Engineer: The target is a DUF424 family protein from Archaea: MYLKIHGKDGKKTVAVCDCELLGRVLFGNGMKLDLKKYAGFYKGEKTQDAALIADALLNADSANLVGERCIKIALEKGFASEENVMHIGGVPHLQIYRFSP

The starting design is a 65-residue minibinder: GSVSKKELRERMRIAREELLRGLAEATGASPDEFKLVKAEVKPRDENGRFVFFFHFFPKTKEELN

Computed backbone of the complex, before any changes:
Amino acid sequence: MYLKIHGKDGKKTVAVCDCELLGRVLFGNGMKLDLKKYAGFYKGEKTQDAALIADALLNADSANLVGERCIKIALEKGFASEENVMHIGGVPHLQIYRFSP
Amino acid sequence: GSVSKKELRERMRIAREELLRGLAEATGASPDEFKLVKAEVKPRDENGRFVFFFHFFPKTKEELN
């Protein structure tokens, strides 16, 4: 899995992508996700450490996940439910934003 | 205290704009390149936090015309 943390002005955006998906273009249901064009957003540190990814997701102001392996971590930790996951060409995709009033 | 539906919609709009701007900055793209396909708001947790599941996807060439 690739893990990339984007930070600006105290806000963290965490991008996680299953490594085999990077460089692919996904199509489904009128949606397109070009993982070749957006590789710079996802291609961070390569890791298999689920605890590292879970900690990054817990502390994120927003998160963007592509792939079964990274999303399974989010589901198991309770950061999202299966109904929150969208599929693009059979590939699961999840975006999370956290907001305090 | 309670939050009106109008105020909640405005807070969702602000959150959506902030997320879109952050995504554009992180990707090096214009915010106009993305569309919102789906948005869900979970009920407030015990700490009063909202969790939004926004799905921003790049527009197709046809959608940009």

Where do they meet?

Analyst: The binder's second strand pairs with the target strand carrying Gln95, Tyr97 and Phe99. Its first helix lies across the target's Phe99, Tyr97, Phe41 and Tyr38, while its strands reach the target's Met31, Asn84, Met86 and Ile88. Every effect is judged from a predicted interface, so structures and outcomes alike are computed, not measured.

Engineer: The first round combines L8T, G22D and K42R. The binder's Leu8 and Gly22 have no stable target contact, and its loop residue Lys42 only grazes the target's Ala80 and Asn84. How is the variant predicted to fare?

Analyst: Better, so it becomes the incumbent, the design to beat. Arg42 hydrogen-bonds to the backbone of the target's Gly78 and Phe79, Asp22 brushes the target's Lys11 and Thr13, and Thr8 makes no lasting contact. Arginine's several donors suit backbone carbonyls, but no single substitution can take the credit.

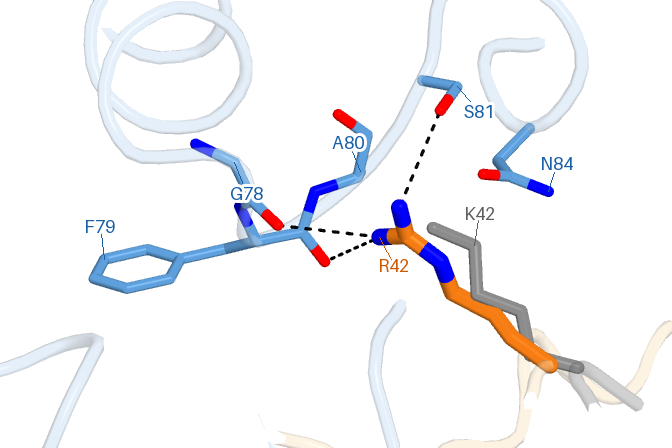
K42R beside the target's Gly78, Phe79, Ala80 and Asn84, with the old side chain gray, the new one orange and target residues blue. Here and below, any dashes link polar atoms that lie close in one sampled model; the discussion ignores those that don't recur across predictions.

Engineer: F53Y changes a second-strand residue resting on the target's Ala80, Asn84, Leu94 and Ile96. Predicted gain, loss or wash?

Analyst: A wash, so Phe53 stays. Tyrosine adds a hydrogen bond to the backbone of the target's Phe79 but loses Leu94, and the two may cancel.

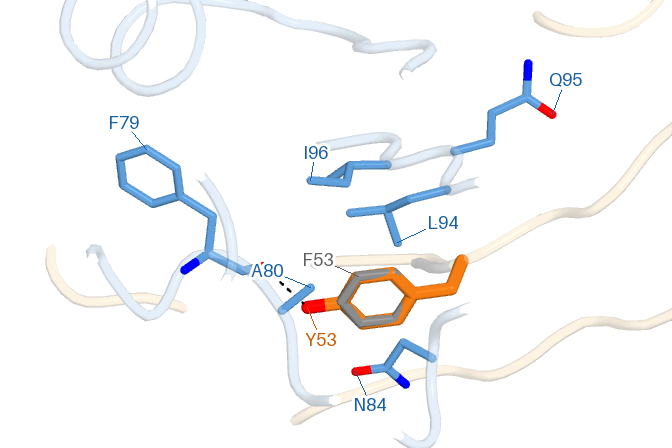
F53Y with the target's Phe79, Ala80, Asn84, Leu94 and Ile96.

Engineer: F53I replaces the same ring at the same patch. Is the binder expected to bind better?

Analyst: Yes, and it carries forward. Ile53 packs against the target's Asn84 and Ile96, and the binder's Arg42 gains a hydrogen bond to Asn84. Isoleucine suits strands, and may leave Arg42 more room than either ring does.

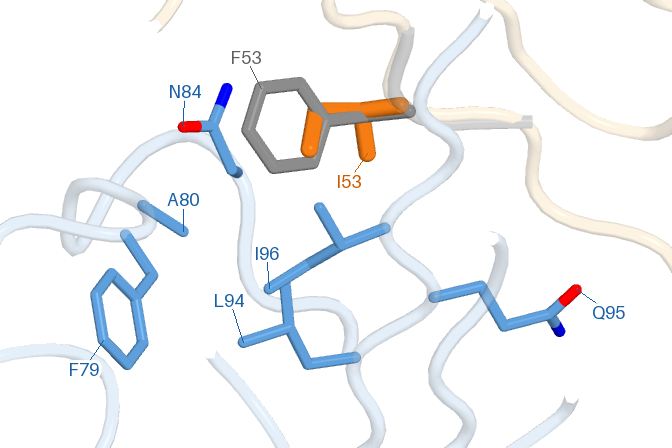
F53I with the target's Ala80, Asn84, Leu94 and Ile96.

Engineer: The binder's loop residue Glu33 forms a salt bridge with the target's Lys37 and a hydrogen bond with its Tyr38. Does E33Y strengthen the predicted hold?

Analyst: No, it stays roughly where it was, and the incumbent stands. Tyr33 finds no stable partner, and the binder's Pro58 leaves the target's Leu33. Those polar bonds may be worth little because water competes for them.

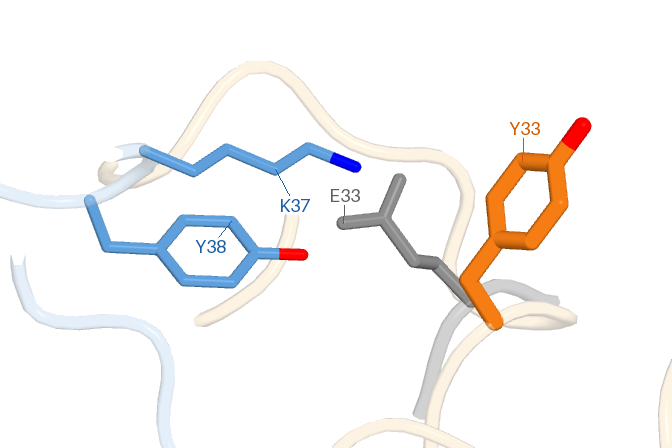
E33Y near the target's Lys37 and Tyr38.

Engineer: Now L23K, A26V and P58K together. In the binder's helix, Leu23 touches the target's Phe41, and Ala26 its His6 and Phe41. The strand residue Pro58 rests on the target's Leu33 and Tyr38. Does the modelled fit improve?

Analyst: No, predicted binding worsens, and all three are dropped. Lys23 trades Phe41 for a hydrogen bond to the target's Asn64, and Val26 keeps only Phe41. Lys58 makes a backbone bond with the target's Lys32 but sits near its positive Lys37. The binder's Thr27 also loses Phe41, and Glu33 both its bonds. Lost packing and charge repulsion are plausible causes, though the substitutions cannot be separated.

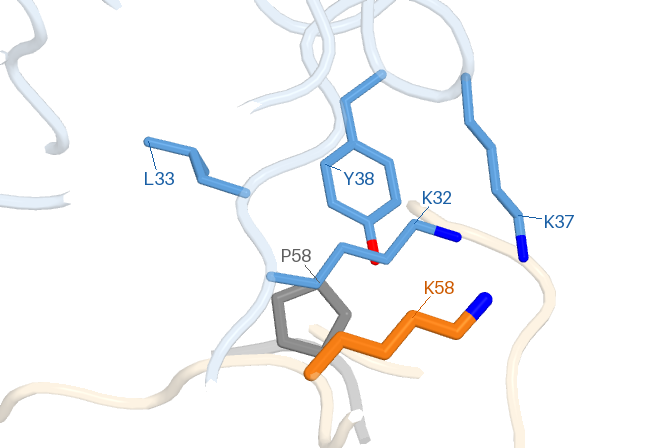
P58K with the target's Lys32, Leu33, Lys37 and Tyr38.

Engineer: The binder's Phe57, in the second strand, lies against the target's Met31, Ile88 and His93. How does F57L compare with the incumbent?

Analyst: It is predicted to fare better and is kept. Leu57 retains Met31 and Ile88 but not His93. A branched aliphatic side chain may fit this hydrophobic patch more easily than a flat ring, provided it still fills the space.

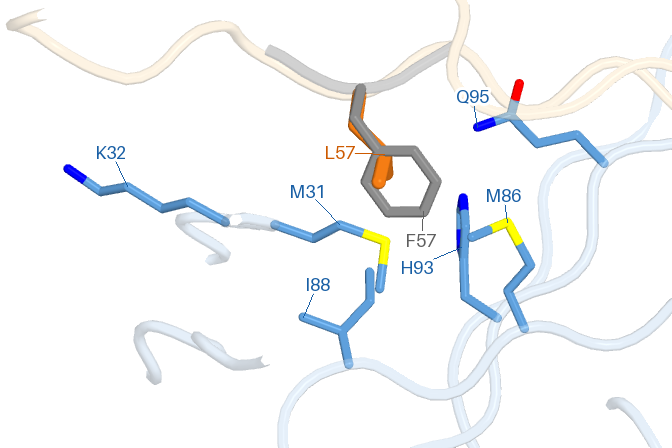
F57L with the target's Met31, Ile88 and His93.

Engineer: L19M alters a helix residue that leans on the target's Tyr97. Gain, loss or wash in the prediction?

Analyst: A gain, giving a new incumbent. Met19 reaches the target's Gln95 as well as Tyr97. The binder's Ala15 and Phe52 pick up the target's Phe99, though Arg49 leaves its Ser100. The longer, flexible side chain probably helps the helix settle onto the strand.

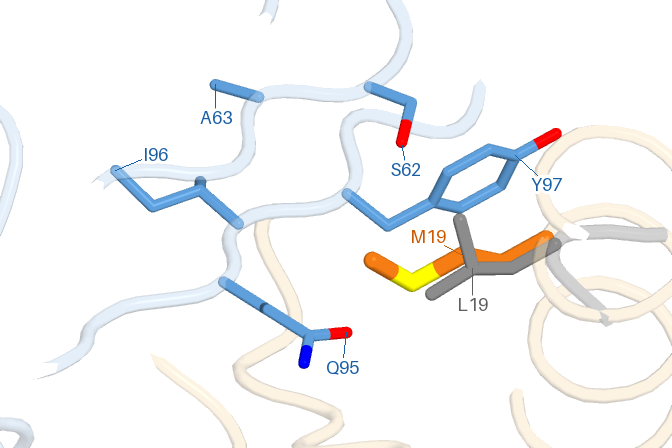
L19M beside the target's Gln95 and Tyr97.

Engineer: The binder's Leu57 sits on the target's Met31 and Ile88. Is binding expected to be better with L57A?

Analyst: No, far worse, so leucine stays. Ala57 touches only Met31. The binder's Val37 gains Met31 too, but Phe52 loses the target's Phe99. A methyl group likely leaves a gap beside Ile88: leucine beats phenylalanine here, yet smaller is not simply better.

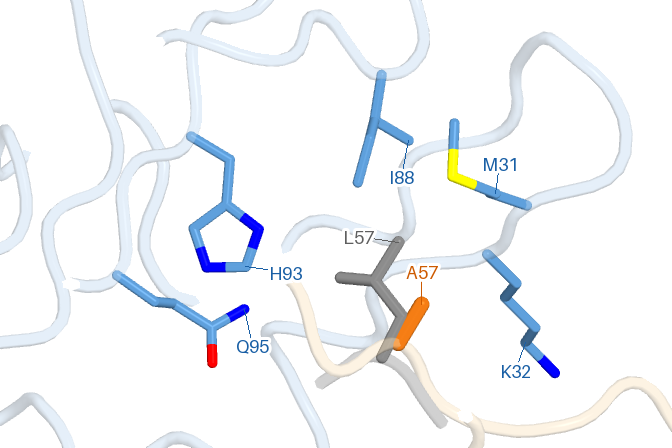
L57A with the target's Met31, Ile88 and His93.

Engineer: Glu18, in the binder's helix, has a salt bridge to the target's Lys11 and a hydrogen bond to its Tyr97. Does E18I strengthen the hold?

Analyst: No, predicted binding weakens, and Glu18 remains. Ile18 only skims the target's Lys11 and Phe99, although the binder's Arg11 gains its Pro101. Isoleucine can replace neither polar bond, which probably explains the loss.

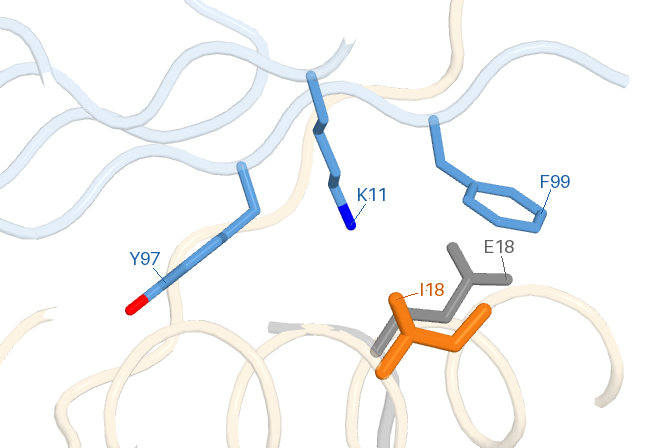
E18I with the target's Lys11, Tyr97 and Phe99.

Engineer: The binder's loop residue Thr60 just brushes the target's Gly30. Does T60L improve the computed fit?

Analyst: No, predicted binding is essentially unchanged, so it is not adopted. Leu60 grazes the target's Phe27, Gly30 and Lys32. Elsewhere the binder's His55 and Leu57 gain the target's His93, and Arg49 regains its Ser100, to no net benefit. The leucine probably buries too little surface to matter.

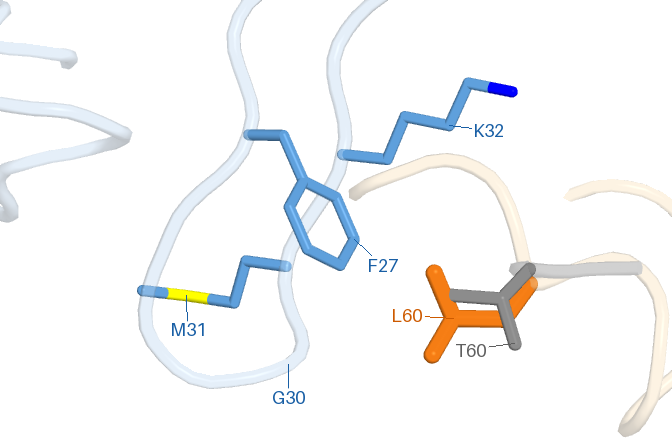
T60L near the target's Phe27, Gly30 and Lys32.

Engineer: Phe56, in the binder's second strand, makes a backbone hydrogen bond to the target's Gln95. How is F56Q predicted to fare?

Analyst: Worse, so it is discarded. Gln56 keeps that bond, while the binder's Lys38 loses its bond to the backbone of the target's Glu83. The local contacts do not explain the loss; the ring may support the binder's own fold.

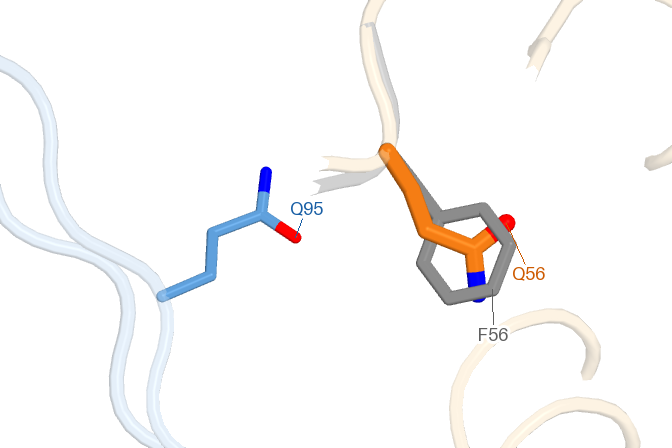
F56Q beside the target's Gln95.

Engineer: Next come R11K, E33Q and F34M. The binder's helix residue Arg11 rests on the target's Phe99, Glu33 bonds to its Lys37 and Tyr38, and the first-strand Phe34 touches that tyrosine. Predicted gain, loss or wash?

Analyst: A wash, and none is retained. The binder's new Lys11 still lies on Phe99, Gln33 and Met34 have no stable contacts, and His55 gains a hydrogen bond to the target's His93. Again the bonds of Glu33 seem dispensable, though effects could be offsetting one another.

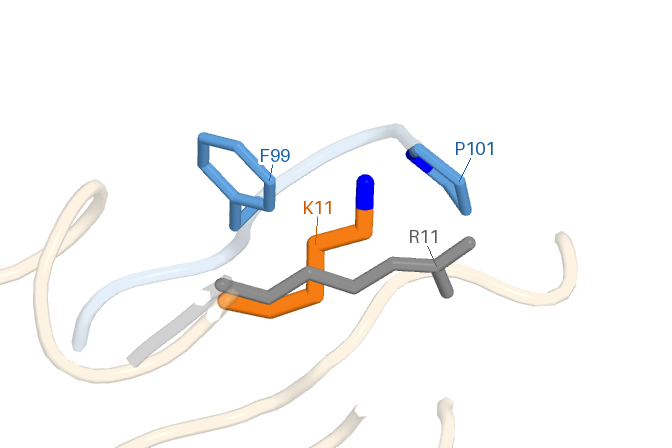
R11K with the target's Phe99 and Pro101.

Engineer: The binder's first-strand Lys38 hydrogen-bonds to the backbone of the target's Glu83 and lies against its Asn84 and Met86. Is binding expected to be better with K38R?

Analyst: No, about the same, so lysine stays. Arg38 keeps the bond and Met86, but not Asn84. The binder's His55 and Leu57 gain the target's His93, while Phe52 loses its Phe99. Either long, positive side chain seems able to do this job.

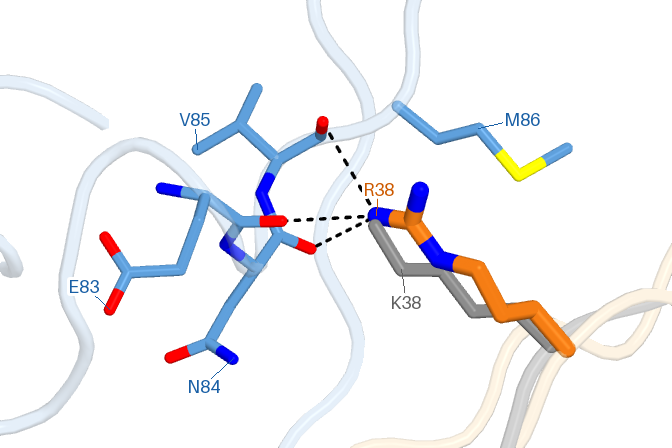
K38R with the target's Glu83, Asn84 and Met86.

Engineer: Val51, in the binder's second strand, only lightly meets the target's Ile96, Tyr97 and Arg98. Does V51M strengthen the predicted hold?

Analyst: No, it weakens, and Val51 stays. Met51 does pack against Arg98, so the contacts give no clear reason. Valine's beta-branching may help keep the pairing strand in shape.

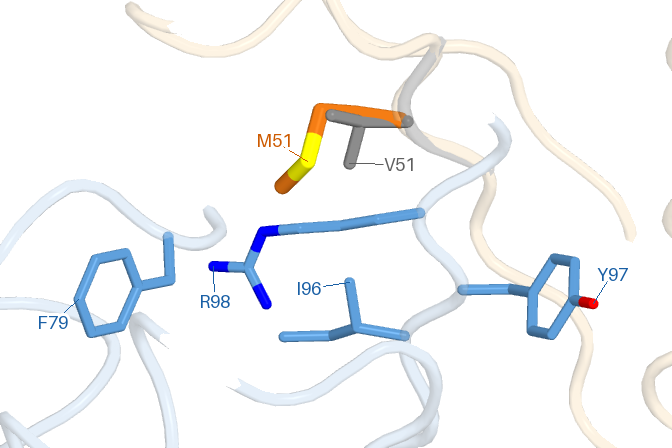
V51M with the target's Ile96, Tyr97 and Arg98.

Engineer: The binder's Arg42 now hydrogen-bonds to the target's Gly78 and Phe79 backbone and to its Ser81 and Asn84, and touches its Ala80. Does R42I improve the fit?

Analyst: No, predicted binding worsens, so arginine remains. Ile42 rests on Ala80 and Asn84 without any of those bonds. The binder's Phe50 also loses its packing on the target's Phe99 and Pro101, and Arg49 its bond to the target's Leu58 backbone. This polar spot appears to need hydrogen-bond donors, which isoleucine's side chain lacks.

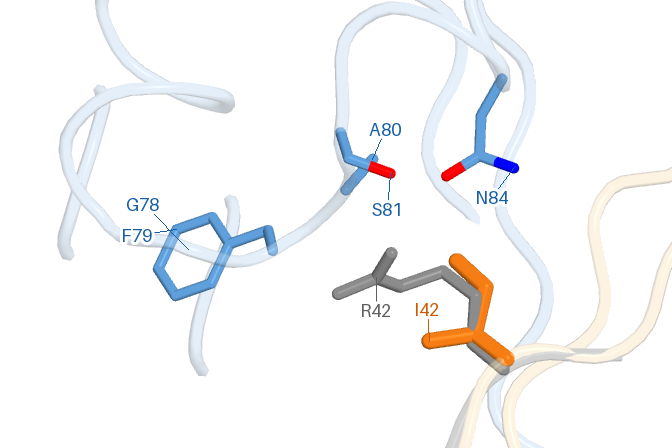
R42I with the target's Gly78, Phe79, Ala80, Ser81 and Asn84.

Engineer: R11Y changes the binder's Arg11, which lies on the target's Phe99. How does it compare with the incumbent?

Analyst: It is predicted to fare better and takes over. Tyr11 covers both Phe99 and the target's Pro101. The binder's Leu57 regains the target's His93, while Arg49 loses its bond to Leu58. An aromatic face probably suits those two nonpolar rings better than a flexible, charged chain.

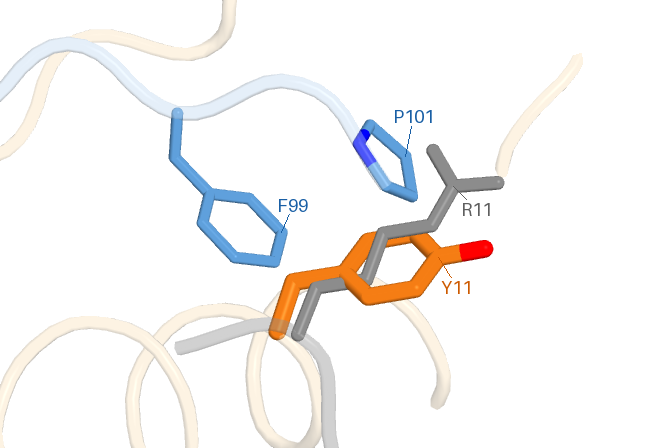
R11Y with the target's Phe99 and Pro101.

Engineer: The binder's helix residue Thr27 touches the target's Tyr38 and Phe41. Is T27A a predicted gain, loss or wash?

Analyst: A wash, so Thr27 stays. Ala27 keeps Phe41 and gives up Tyr38, suggesting that this contact with the tyrosine contributes little.

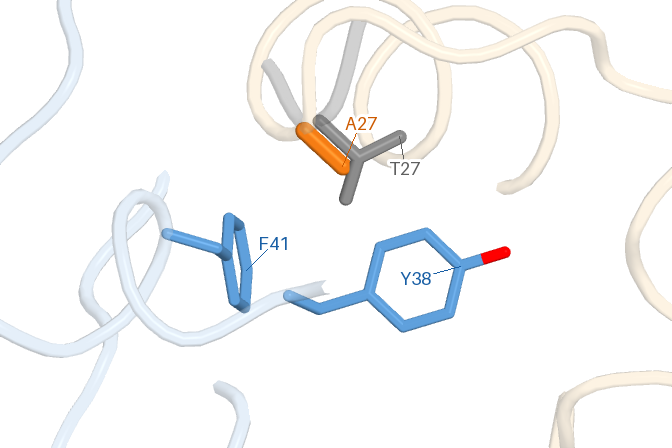
T27A with the target's Tyr38 and Phe41.

Engineer: Which design comes out best overall?

Analyst: The one carrying L8T, R11Y, L19M, G22D, K42R, F53I and F57L. It is predicted to bind far better than the start, with a confidently modelled interface.

Its sequence is: GSVSKKETREYMRIAREEMLRDLAEATGASPDEFKLVKAEVRPRDENGRFVFIFHFLPKTKEELN

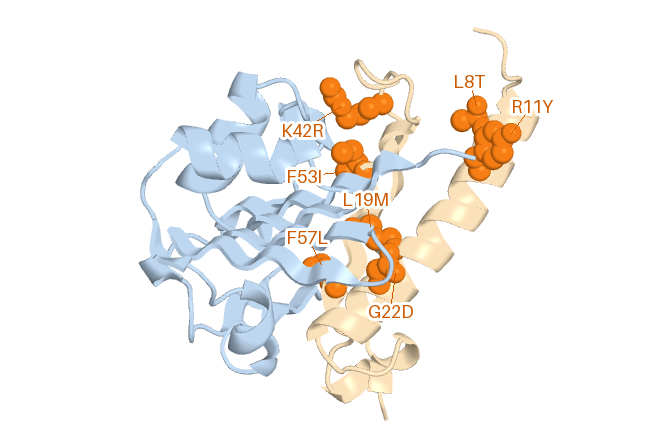
The final complex, with the target pale blue, the binder pale orange and side chains that differ from the start as orange spheres.

Engineer: What does this target want from a binder?

Analyst: The predictions favor a strand paired through the binder's Phe50, Phe52 and Phe54 with the target's Phe99, Tyr97 and Gln95. Along it, they prefer medium aliphatic side chains to rings in two places: Ile53 against the target's Asn84, Leu94 and Ile96, and Leu57 against its Met31, Ile88 and His93. On the helix, they favor an aromatic Tyr11 over the target's Phe99 and Pro101, and a flexible Met19 across its Gln95 and Tyr97.

Two polar anchors also count in the models: the binder's Arg42, bonding to the target's Gly78, Phe79, Ser81 and Asn84, and its Glu18, bonding to the target's Lys11 and Tyr97. Binder positions 27, 33, 38 and 60 tolerate the substitutions tried, without predicted gain.

The predictions argue most strongly against shrinking Leu57 to alanine. They also disfavor making either polar anchor hydrophobic, and replacing Val51 with methionine or Phe56 with glutamine. Less certainly, they warn against lysines at binder positions 23 and 58, where hydrophobic residues otherwise meet the target's Phe41, Leu33 and Tyr38.